Side-chain replacements in a minibinder for a bacterial sulfate transporter subunit

The starting design is a helical minibinder of 76 residues, set against a bacterial sulfate transporter subunit.

Target: MKTTALRSALALACGALLLAATGCEEKKTTTAAPEGSASAPAQVAKLSVASYDPTRELYQELNPAFERWYKQTTGKDVDVETDHGPSGKQARDIAAGKETDVAALSVDFDIDTIAKAGLLPAAWRERLPNGSVPYTSAVIFMVRKGNPKQVKGWEDLARPEVVSLCPDPKTGGGARWIYLSTWAHAARKAKADGRTDAEAEAAAREFTAKVYDDAILDPAMRGSSTRFILQRTGDVLFGWENEILQIAADPATADQFEVVLPSDSITIEVPLAVVDKVAERHGVKEIAEAYVKFHFSDEGQELIAKRYNRPYSEAIAKQHAERLKPLTLFRFKDHFTDWPTVMNVHFSQGAELDKMRKK

Starting binder: MSKEEFKEFFKEKFGLTDDEVEFLFDKYLSDVYFALSEFMDYYDIDDFEEGVEEFFEEYPSELESIEEFILDEFGR

Backbone model:
Amino acid sequence: MKTTALRSALALACGALLLAATGCEEKKTTTAAPEGSASAPAQVAKLSVASYDPTRELYQELNPAFERWYKQTTGKDVDVETDHGPSGKQARDIAAGKETDVAALSVDFDIDTIAKAGLLPAAWRERLPNGSVPYTSAVIFMVRKGNPKQVKGWEDLARPEVVSLCPDPKTGGGARWIYLSTWAHAARKAKADGRTDAEAEAAAREFTAKVYDDAILDPAMRGSSTRFILQRTGDVLFGWENEILQIAADPATADQFEVVLPSDSITIEVPLAVVDKVAERHGVKEIAEAYVKFHFSDEGQELIAKRYNRPYSEAIAKQHAERLKPLTLFRFKDHFTDWPTVMNVHFSQGAELDKMRKK
Amino acid sequence: MSKEEFKEFFKEKFGLTDDEVEFLFDKYLSDVYFALSEFMDYYDIDDFEEGVEEFFEEYPSELESIEEFILDEFGR
């Protein structure tokens, strides 16, 4: 359970051992590797995956399921090792030489960063169904049992007597999705009321400033939920749907909280891609391709939904509709230009977030 | 800053065993480590000790949360 040092040694062996495991036992084809070698000693292929923190529990279940599926369908073993971390940092590290075969990140721009480094095709989105997005999340709320502050939606987060918690967008990519959902909600409401684009932007700024000036912002992605649960701080937690539903379903905590669905929320798209150049060098490109495709299979989609993520499969989404209830969703691309612009306008030093925090 | 430097800092600060700091890292501190890394990048801080000091000045309740997690898990 606690032997991290042992796993470090195995990671170093992954690349070289994968290349050696290509030998054949039989002499039926003369164009294959030399038959007389009978292959090097059997080695377990290793697949390195970089994943985004809030998806940790999903991959703890999905990876063994893929390993079993791969063994059953090919007769071969694979050991999938996942390194969890911030999406942007993962992308930068991979672009700078980190030996990662698959990137499963929280923002498509982070995969574009890897593509720009020449490690995978620029058209990576088109290689898998649904723009290479196997599932989504959204922003929802959690309140204490009985909902003592009567929090029903976004507007209640701005009430001065309501103490809200969420992760800090300054230190977390997933927290940026929460901020953008807050902003876009207010812009959408203003536009629905007949306001101009400029008026909607001003309304979004004003509303988001009210929410974020008073919110308790935790720098760690799970720090807000930990503080809400263990320290009993605040009246409402707002964050990723899959994390909130997981807490609500946990028998240890389920009787302490209630879920509140807002009027509308952002679709948090969680993309993935093979890192072609790295997977090719490691000799695992076919395994990596099978791994990313597994996310879109019925089995992968079922595991995704069981971890409270919204699967791309409509059929499987319908099977889980009691747990993943209908929600009015809007997309990043319909409300924001692109992630580089968003980072510059909202999340750089002296930008909107800093101004809201006086800050 | 490396994960090992971070783990060693907290191990010494809280008097943890190797097994305890690995458990704490897997359950909680990895998220703090990543947040600290992003914080240091945001402010262009290169020095680990300076980064830790400024991070907890910005987020003073985070240190309290770490202390409470340790108490809940290890009883001290």

Every structure and binding outcome here comes from computation rather than experiment.

Helix 3 of the binder supplies much of the interface. Its F34 lies against target D53 and H84 to P86, E38 and F39 meet target T171, and Y42 hydrogen-bonds to target S348, Q349 and D354. Binder A35, F55, Y59 and E62 gather around target P219, while binder K3 forms a salt bridge with target D83. Each mutant is built on the running best and compared with it, beginning with this design.

1. True or false: would F34→E favor binding to the target? Prediction: true, it would. In helix 3, the phenylalanine covers target D53, H84, G85 and P86. Glutamate keeps only the P86 packing and puts a negative charge near D53, which hardly explains a gain. But the pose shifts, bringing binder K27 and Y28 against target R222, and the benefit may come from that new seating. This mutant becomes the running best.

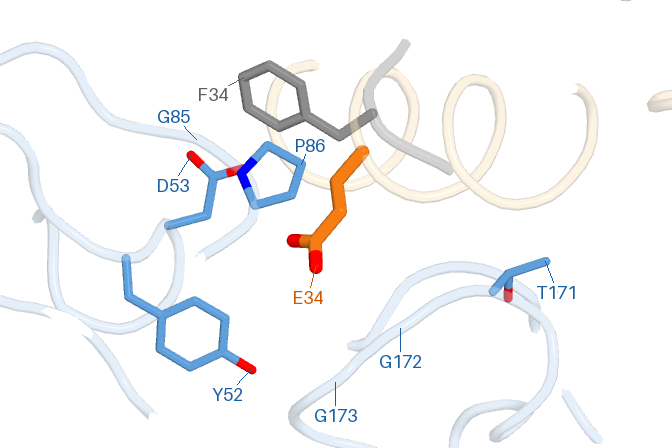
F34→E near target D53, P86 and T171 to G173, with the old side chain gray, the new one orange and target residues blue. Here and below, any dashes link polar atoms that lie close in one sampled model; the text goes by what most predictions agree on, which may be fewer bonds.

2. If only improvements are worth keeping, does K3→P/K27→R/F39→Y qualify? Prediction: it doesn't; binding goes down. Proline in helix 1 gives up the lysine's salt bridge to target D83 and its hydrogen bond to the H84 backbone. Binder R27 keeps the backbone bond to target R222, and Y39 still rests on target T171. Losing the lysine is a plausible cause, though this mutant cannot isolate it.

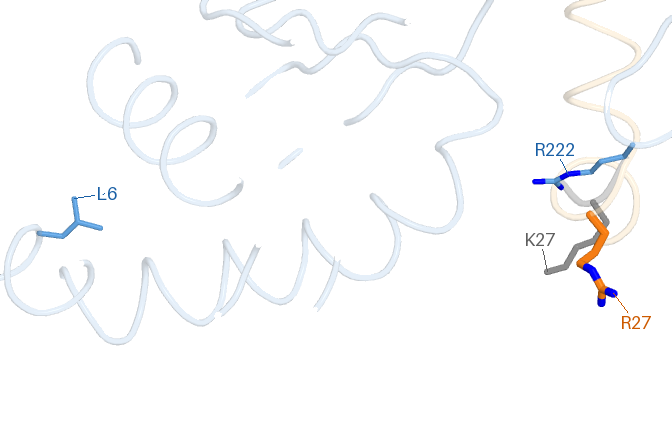
K27→R with target L6 and R222.

3. Does the D26→N mutant gain or lose affinity? Prediction: neither; affinity is essentially unchanged. The aspartate in helix 2 forms a salt bridge with target R56, whereas the neutral asparagine hydrogen-bonds to that arginine and lies against it. A polar partner seems to suffice here. The running best keeps D26.

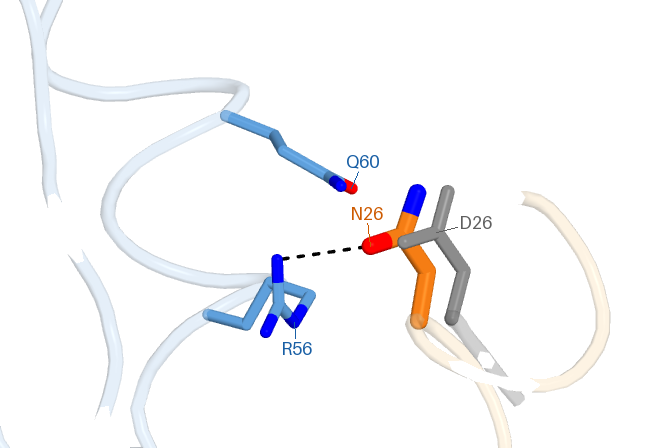
D26→N with target R56 and Q60.

4. After D31→E, how well does this binder bind? Prediction: probably about as well as before. The aspartate in helix 3 bonds to the backbone of target R222 but sits near the like charge of target D53. The longer glutamate adds a salt bridge to R222 and a bond to the M221 backbone, yet approaches another target acid, E243. Gains and costs may cancel, and D31 stays.

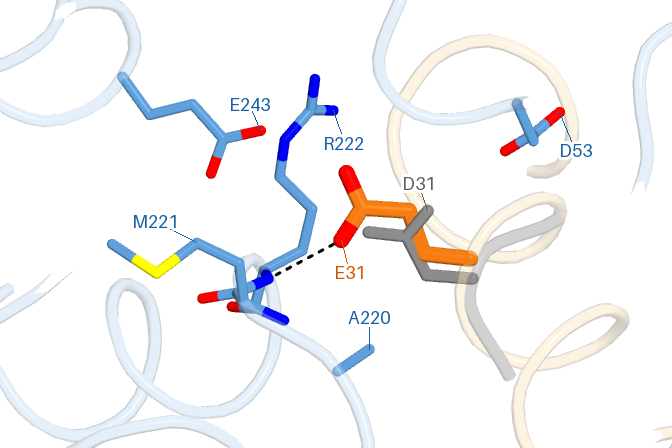
D31→E among target D53, M221, R222 and E243.

5. Does the E38→D mutant show enhanced affinity over the running best? Prediction: no, diminished. From helix 3, either acid touches target T171 and forms a salt bridge with target R176, so the contacts alone do not explain the drop. Aspartate is shorter and less comfortable in a helix, and either property could matter. E38 stays.

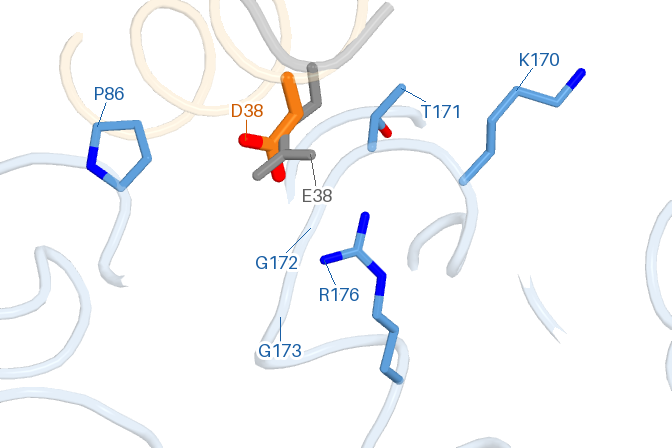
E38→D with target T171 and R176.

6. True or false: would F25→K favor binding? Prediction: false; it would strongly disfavor it. The phenylalanine in helix 2 only grazes target R56, and lysine finds no lasting partner. Yet the pose shifts, and despite some new contacts, binder K3 loses target D83 and H84 while binder K27 loses target R222. The ring may support the binder's own fold, a job poorly suited to a charged side chain. F25 stays.

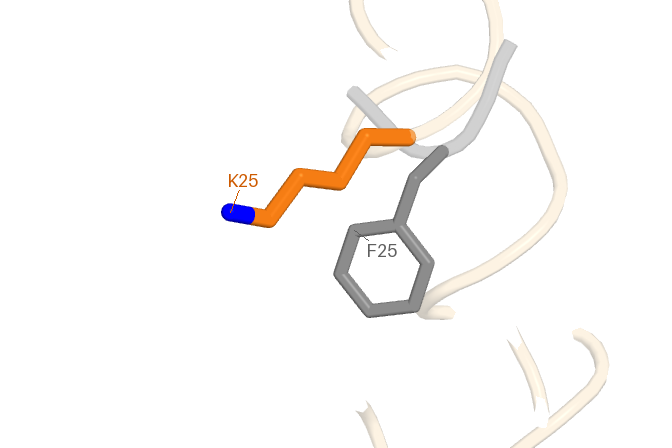
F25→K, with the old binder laid onto the new pose and no target residue near enough to draw.

7. Does S61→A qualify as an improvement? Prediction: it doesn't; binding is flat. The serine in helix 5 hydrogen-bonds to target R227, which alanine merely brushes. That bond appears to be worth little, perhaps because water can take its place. The running best is unchanged.

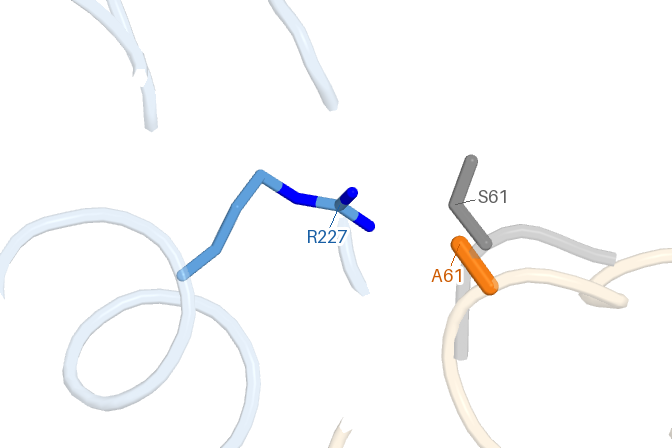
S61→A beside target R227.

8. Does the F69→W mutant gain or lose affinity? Prediction: it gains affinity. The phenylalanine in helix 5 only skims target T226 and L230. Tryptophan offers a larger ring with an NH donor, and it hydrogen-bonds to T226, a plausible source of the gain. Elsewhere, binder Y28 picks up target A220 as binder K27 loses its bond to target R222. W69 joins E34 in the running best.

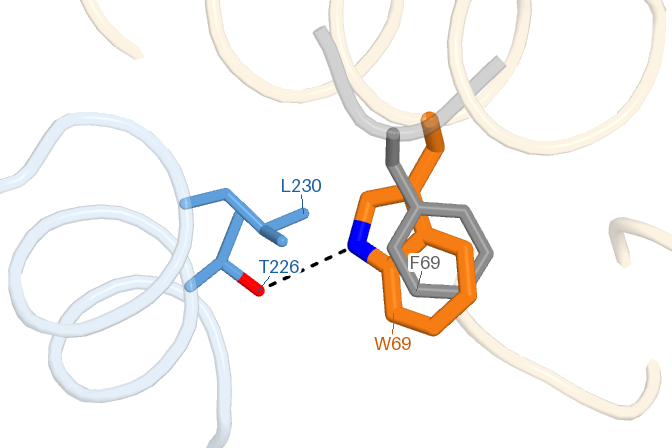
F69→W with target T226 and L230.

9. After A35→K/Y59→E/E62→A, how well does this binder bind? Prediction: probably far less well than before. All three original binder residues touch target P219, and Y59, in the loop before helix 5, also covers target T171 and hydrogen-bonds to D168. The mutant has no reliable modelled placement, so its contacts cannot be read. Crowding by lysine or an acid near D168 could each hurt, but neither is tested alone. None of these replacements is kept.

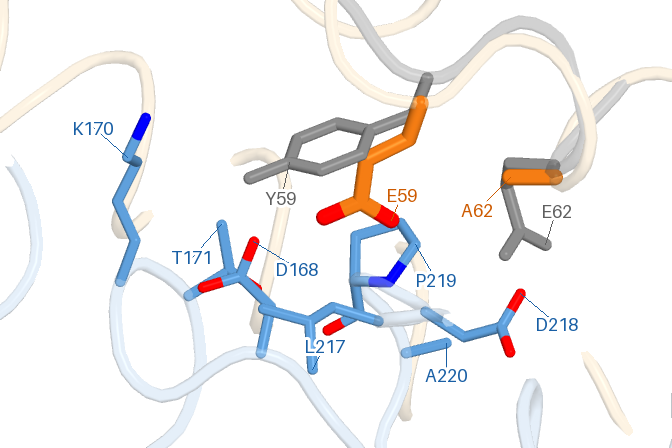
Y59→E and E62→A, laid onto the earlier design's pose, near target D168, T171, D218 and P219.

10. With W69 now present, does S61→A show enhanced affinity over the running best? Prediction: no, comparable. Once more, serine's hydrogen bond to target R227 gives way to a faint alanine contact. The same outcome in both backgrounds strengthens the inference that this bond is dispensable. S61 stays.

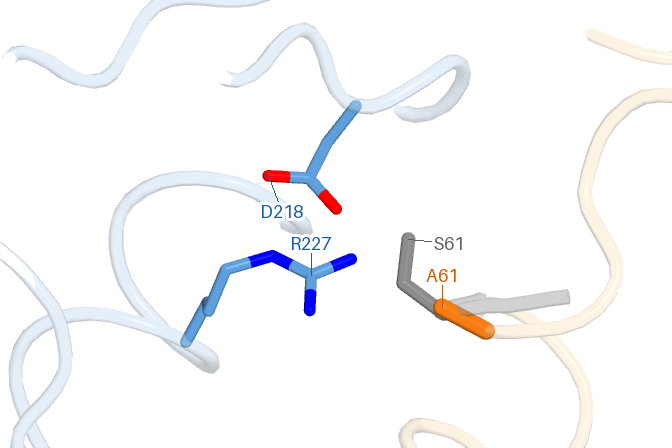
S61→A with target D218 and R227.

11. True or false: would K3→R/Y33→I/Y59→T favor binding? Prediction: false; it would sharply disfavor it. Beforehand, binder K3 holds target D83 and H84, Y33 lightly touches target K89, and Y59 spans target D168, T171 and P219. Afterward, no dependable arrangement of the complex emerges. Threonine lacks tyrosine's reach, and both mutants that replace Y59 fare badly, which casts suspicion on that position without isolating it. The running best stands.

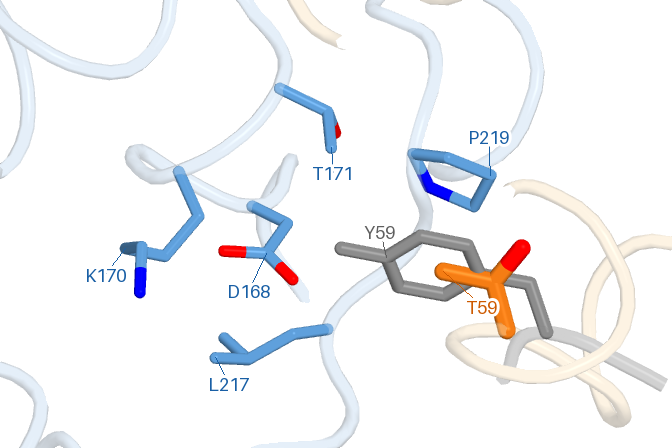
Y59→T with target D168, T171 and P219.

12. Keeping only improvements, does S37→Y/E38→M/D72→Y qualify? Prediction: it qualifies; binding goes up. In helix 3, Y37 lies across target P86 and K89, which serine scarcely reaches, and hydrogen-bonds to target R92. Binder M38 gives up the salt bridge to target R176 but settles along T171, G172 and G173. In helix 5, D72 only brushes target T4, whereas Y72 nestles against target L6, R7, L10 and L230 and bonds to the nearby backbone. Broader packing probably helps, though the credit cannot be divided. All three replacements enter the running best.

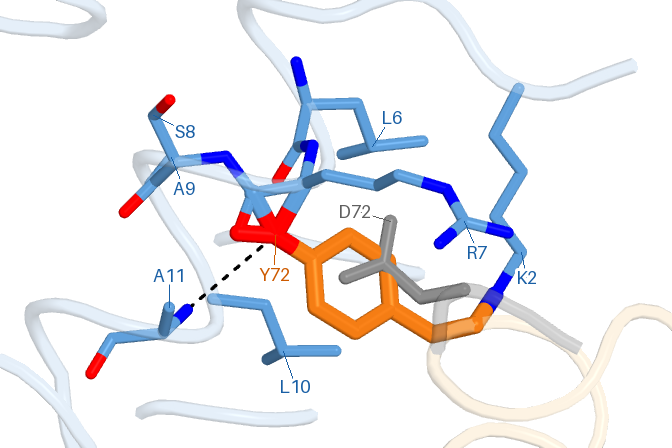
D72→Y beside target residues L6 to A11.

13. Does the Y42→H/Y43→F/E62→K mutant gain or lose affinity? Prediction: it loses a great deal. Binder H42 bonds to the backbone of target F347 but forfeits tyrosine's bonds to S348, Q349 and D354. Binder F43 lacks the hydroxyl that bonds to target K170. Binder K62 turns a repulsion with target D218 into a salt bridge, yet the pose shifts and binder D26 loses its bonds to target R56 and Q60. The missing tyrosine bonds may outweigh the new charge pair. Nothing is carried forward.

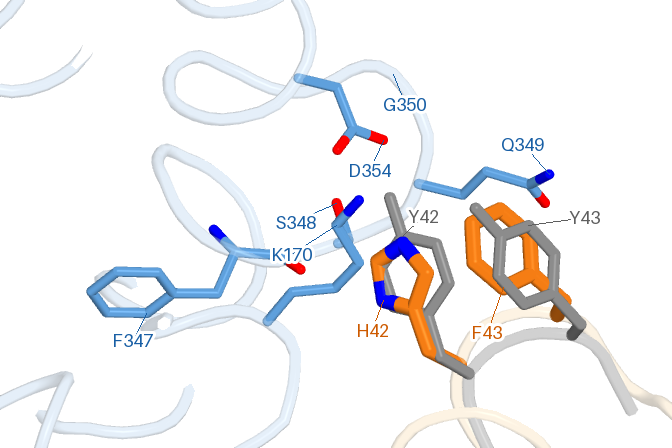
Y42→H and Y43→F with target K170, F347 to G350 and D354.

14. After A35→S, how well does this binder bind? Prediction: probably less well than before. Like alanine, serine sits against target P219, and it adds a bond to that residue's backbone. However, binder D31 trades its salt bridge with target R56 for one with R222, D26 loses target Q60, and Y72 loses target L10. This spot in helix 3 may prefer a small nonpolar group, which would also fit the earlier mutant containing K35. A35 stays.

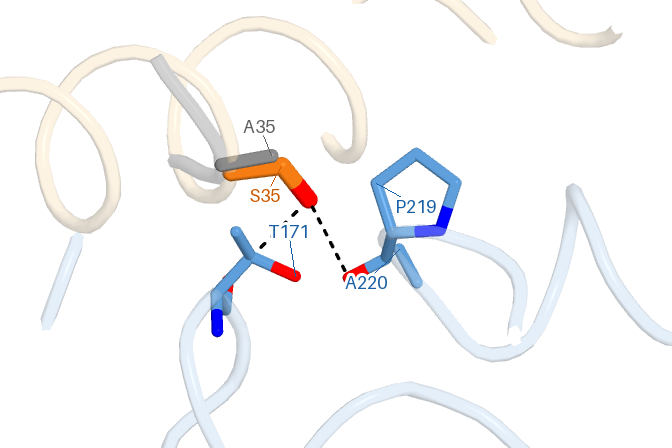
A35→S with target T171, P219 and A220.

15. Does the F55→M mutant show enhanced affinity over the running best? Prediction: no, comparable. The phenylalanine in helix 4 leans on target P219, while methionine makes no persistent target contact. New contacts from binder D31 to target R222 and from binder E68 to target L230 may compensate, or the ring's contact may simply be minor. F55 stays.

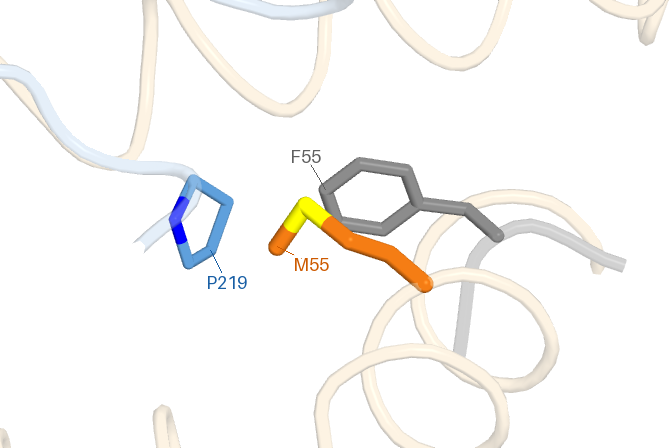
F55→M beside target P219.

16. True or false: would S30→P favor binding? Prediction: false; it would disfavor it. The serine in helix 3 hydrogen-bonds to target D53 and R56. Proline touches both but has neither a hydroxyl nor a backbone NH to donate, and binder Y28 also loses target A220 and R222. Leaving those charged residues without their polar partner may explain the decline. S30 stays.

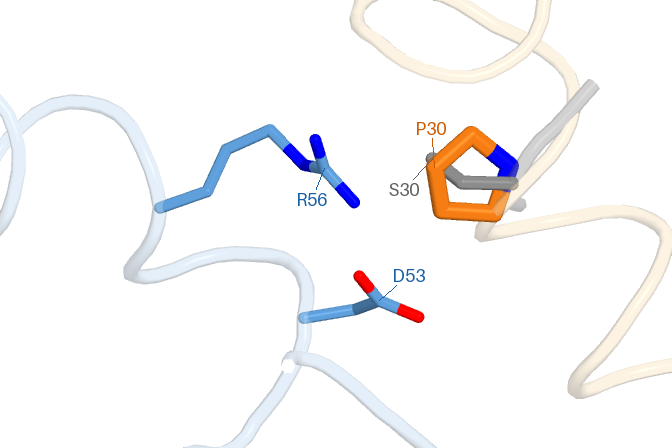
S30→P with target D53 and R56.

The best design overall is mutant 12, which carries F34→E/S37→Y/E38→M/F69→W/D72→Y. It is predicted to bind far better than the start, with a confidently modelled interface.

Final binder: MSKEEFKEFFKEKFGLTDDEVEFLFDKYLSDVYEALYMFMDYYDIDDFEEGVEEFFEEYPSELESIEEWILYEFGR

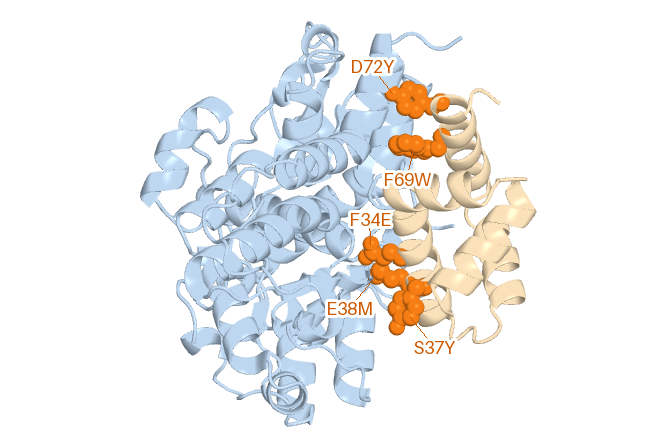
The final complex, target pale blue and binder pale orange, with side chains that differ from the start as orange spheres.

What does this target want? Along binder helix 3, the predictions favor a hydrogen-bonding serine at 30 for target D53 and R56, glutamate over phenylalanine at 34, and a small alanine at 35 against target P219. In helix 5, they favor tryptophan at 69, bonded to target T226. They also favor Y37, M38 and Y72 as a set, with large uncharged side chains covering target P86, the T171 loop and the helix around L10. That last target segment resembles a signal peptide, so it may be absent from the mature protein.

On evidence from combined replacements only, the predictions favor keeping binder K3 opposite target D83, and tyrosines at 42, 43 and 59, where they can both pack and hydrogen-bond. Binder positions 26, 31, 55 and 61 tolerate the modest changes tried. The changes to avoid are lysine in place of F25, proline at 30, serine at 35 and aspartate at 38. An added hydrogen bond or salt bridge does not by itself secure a predicted gain, so each must be weighed against what the rest of the interface gives up.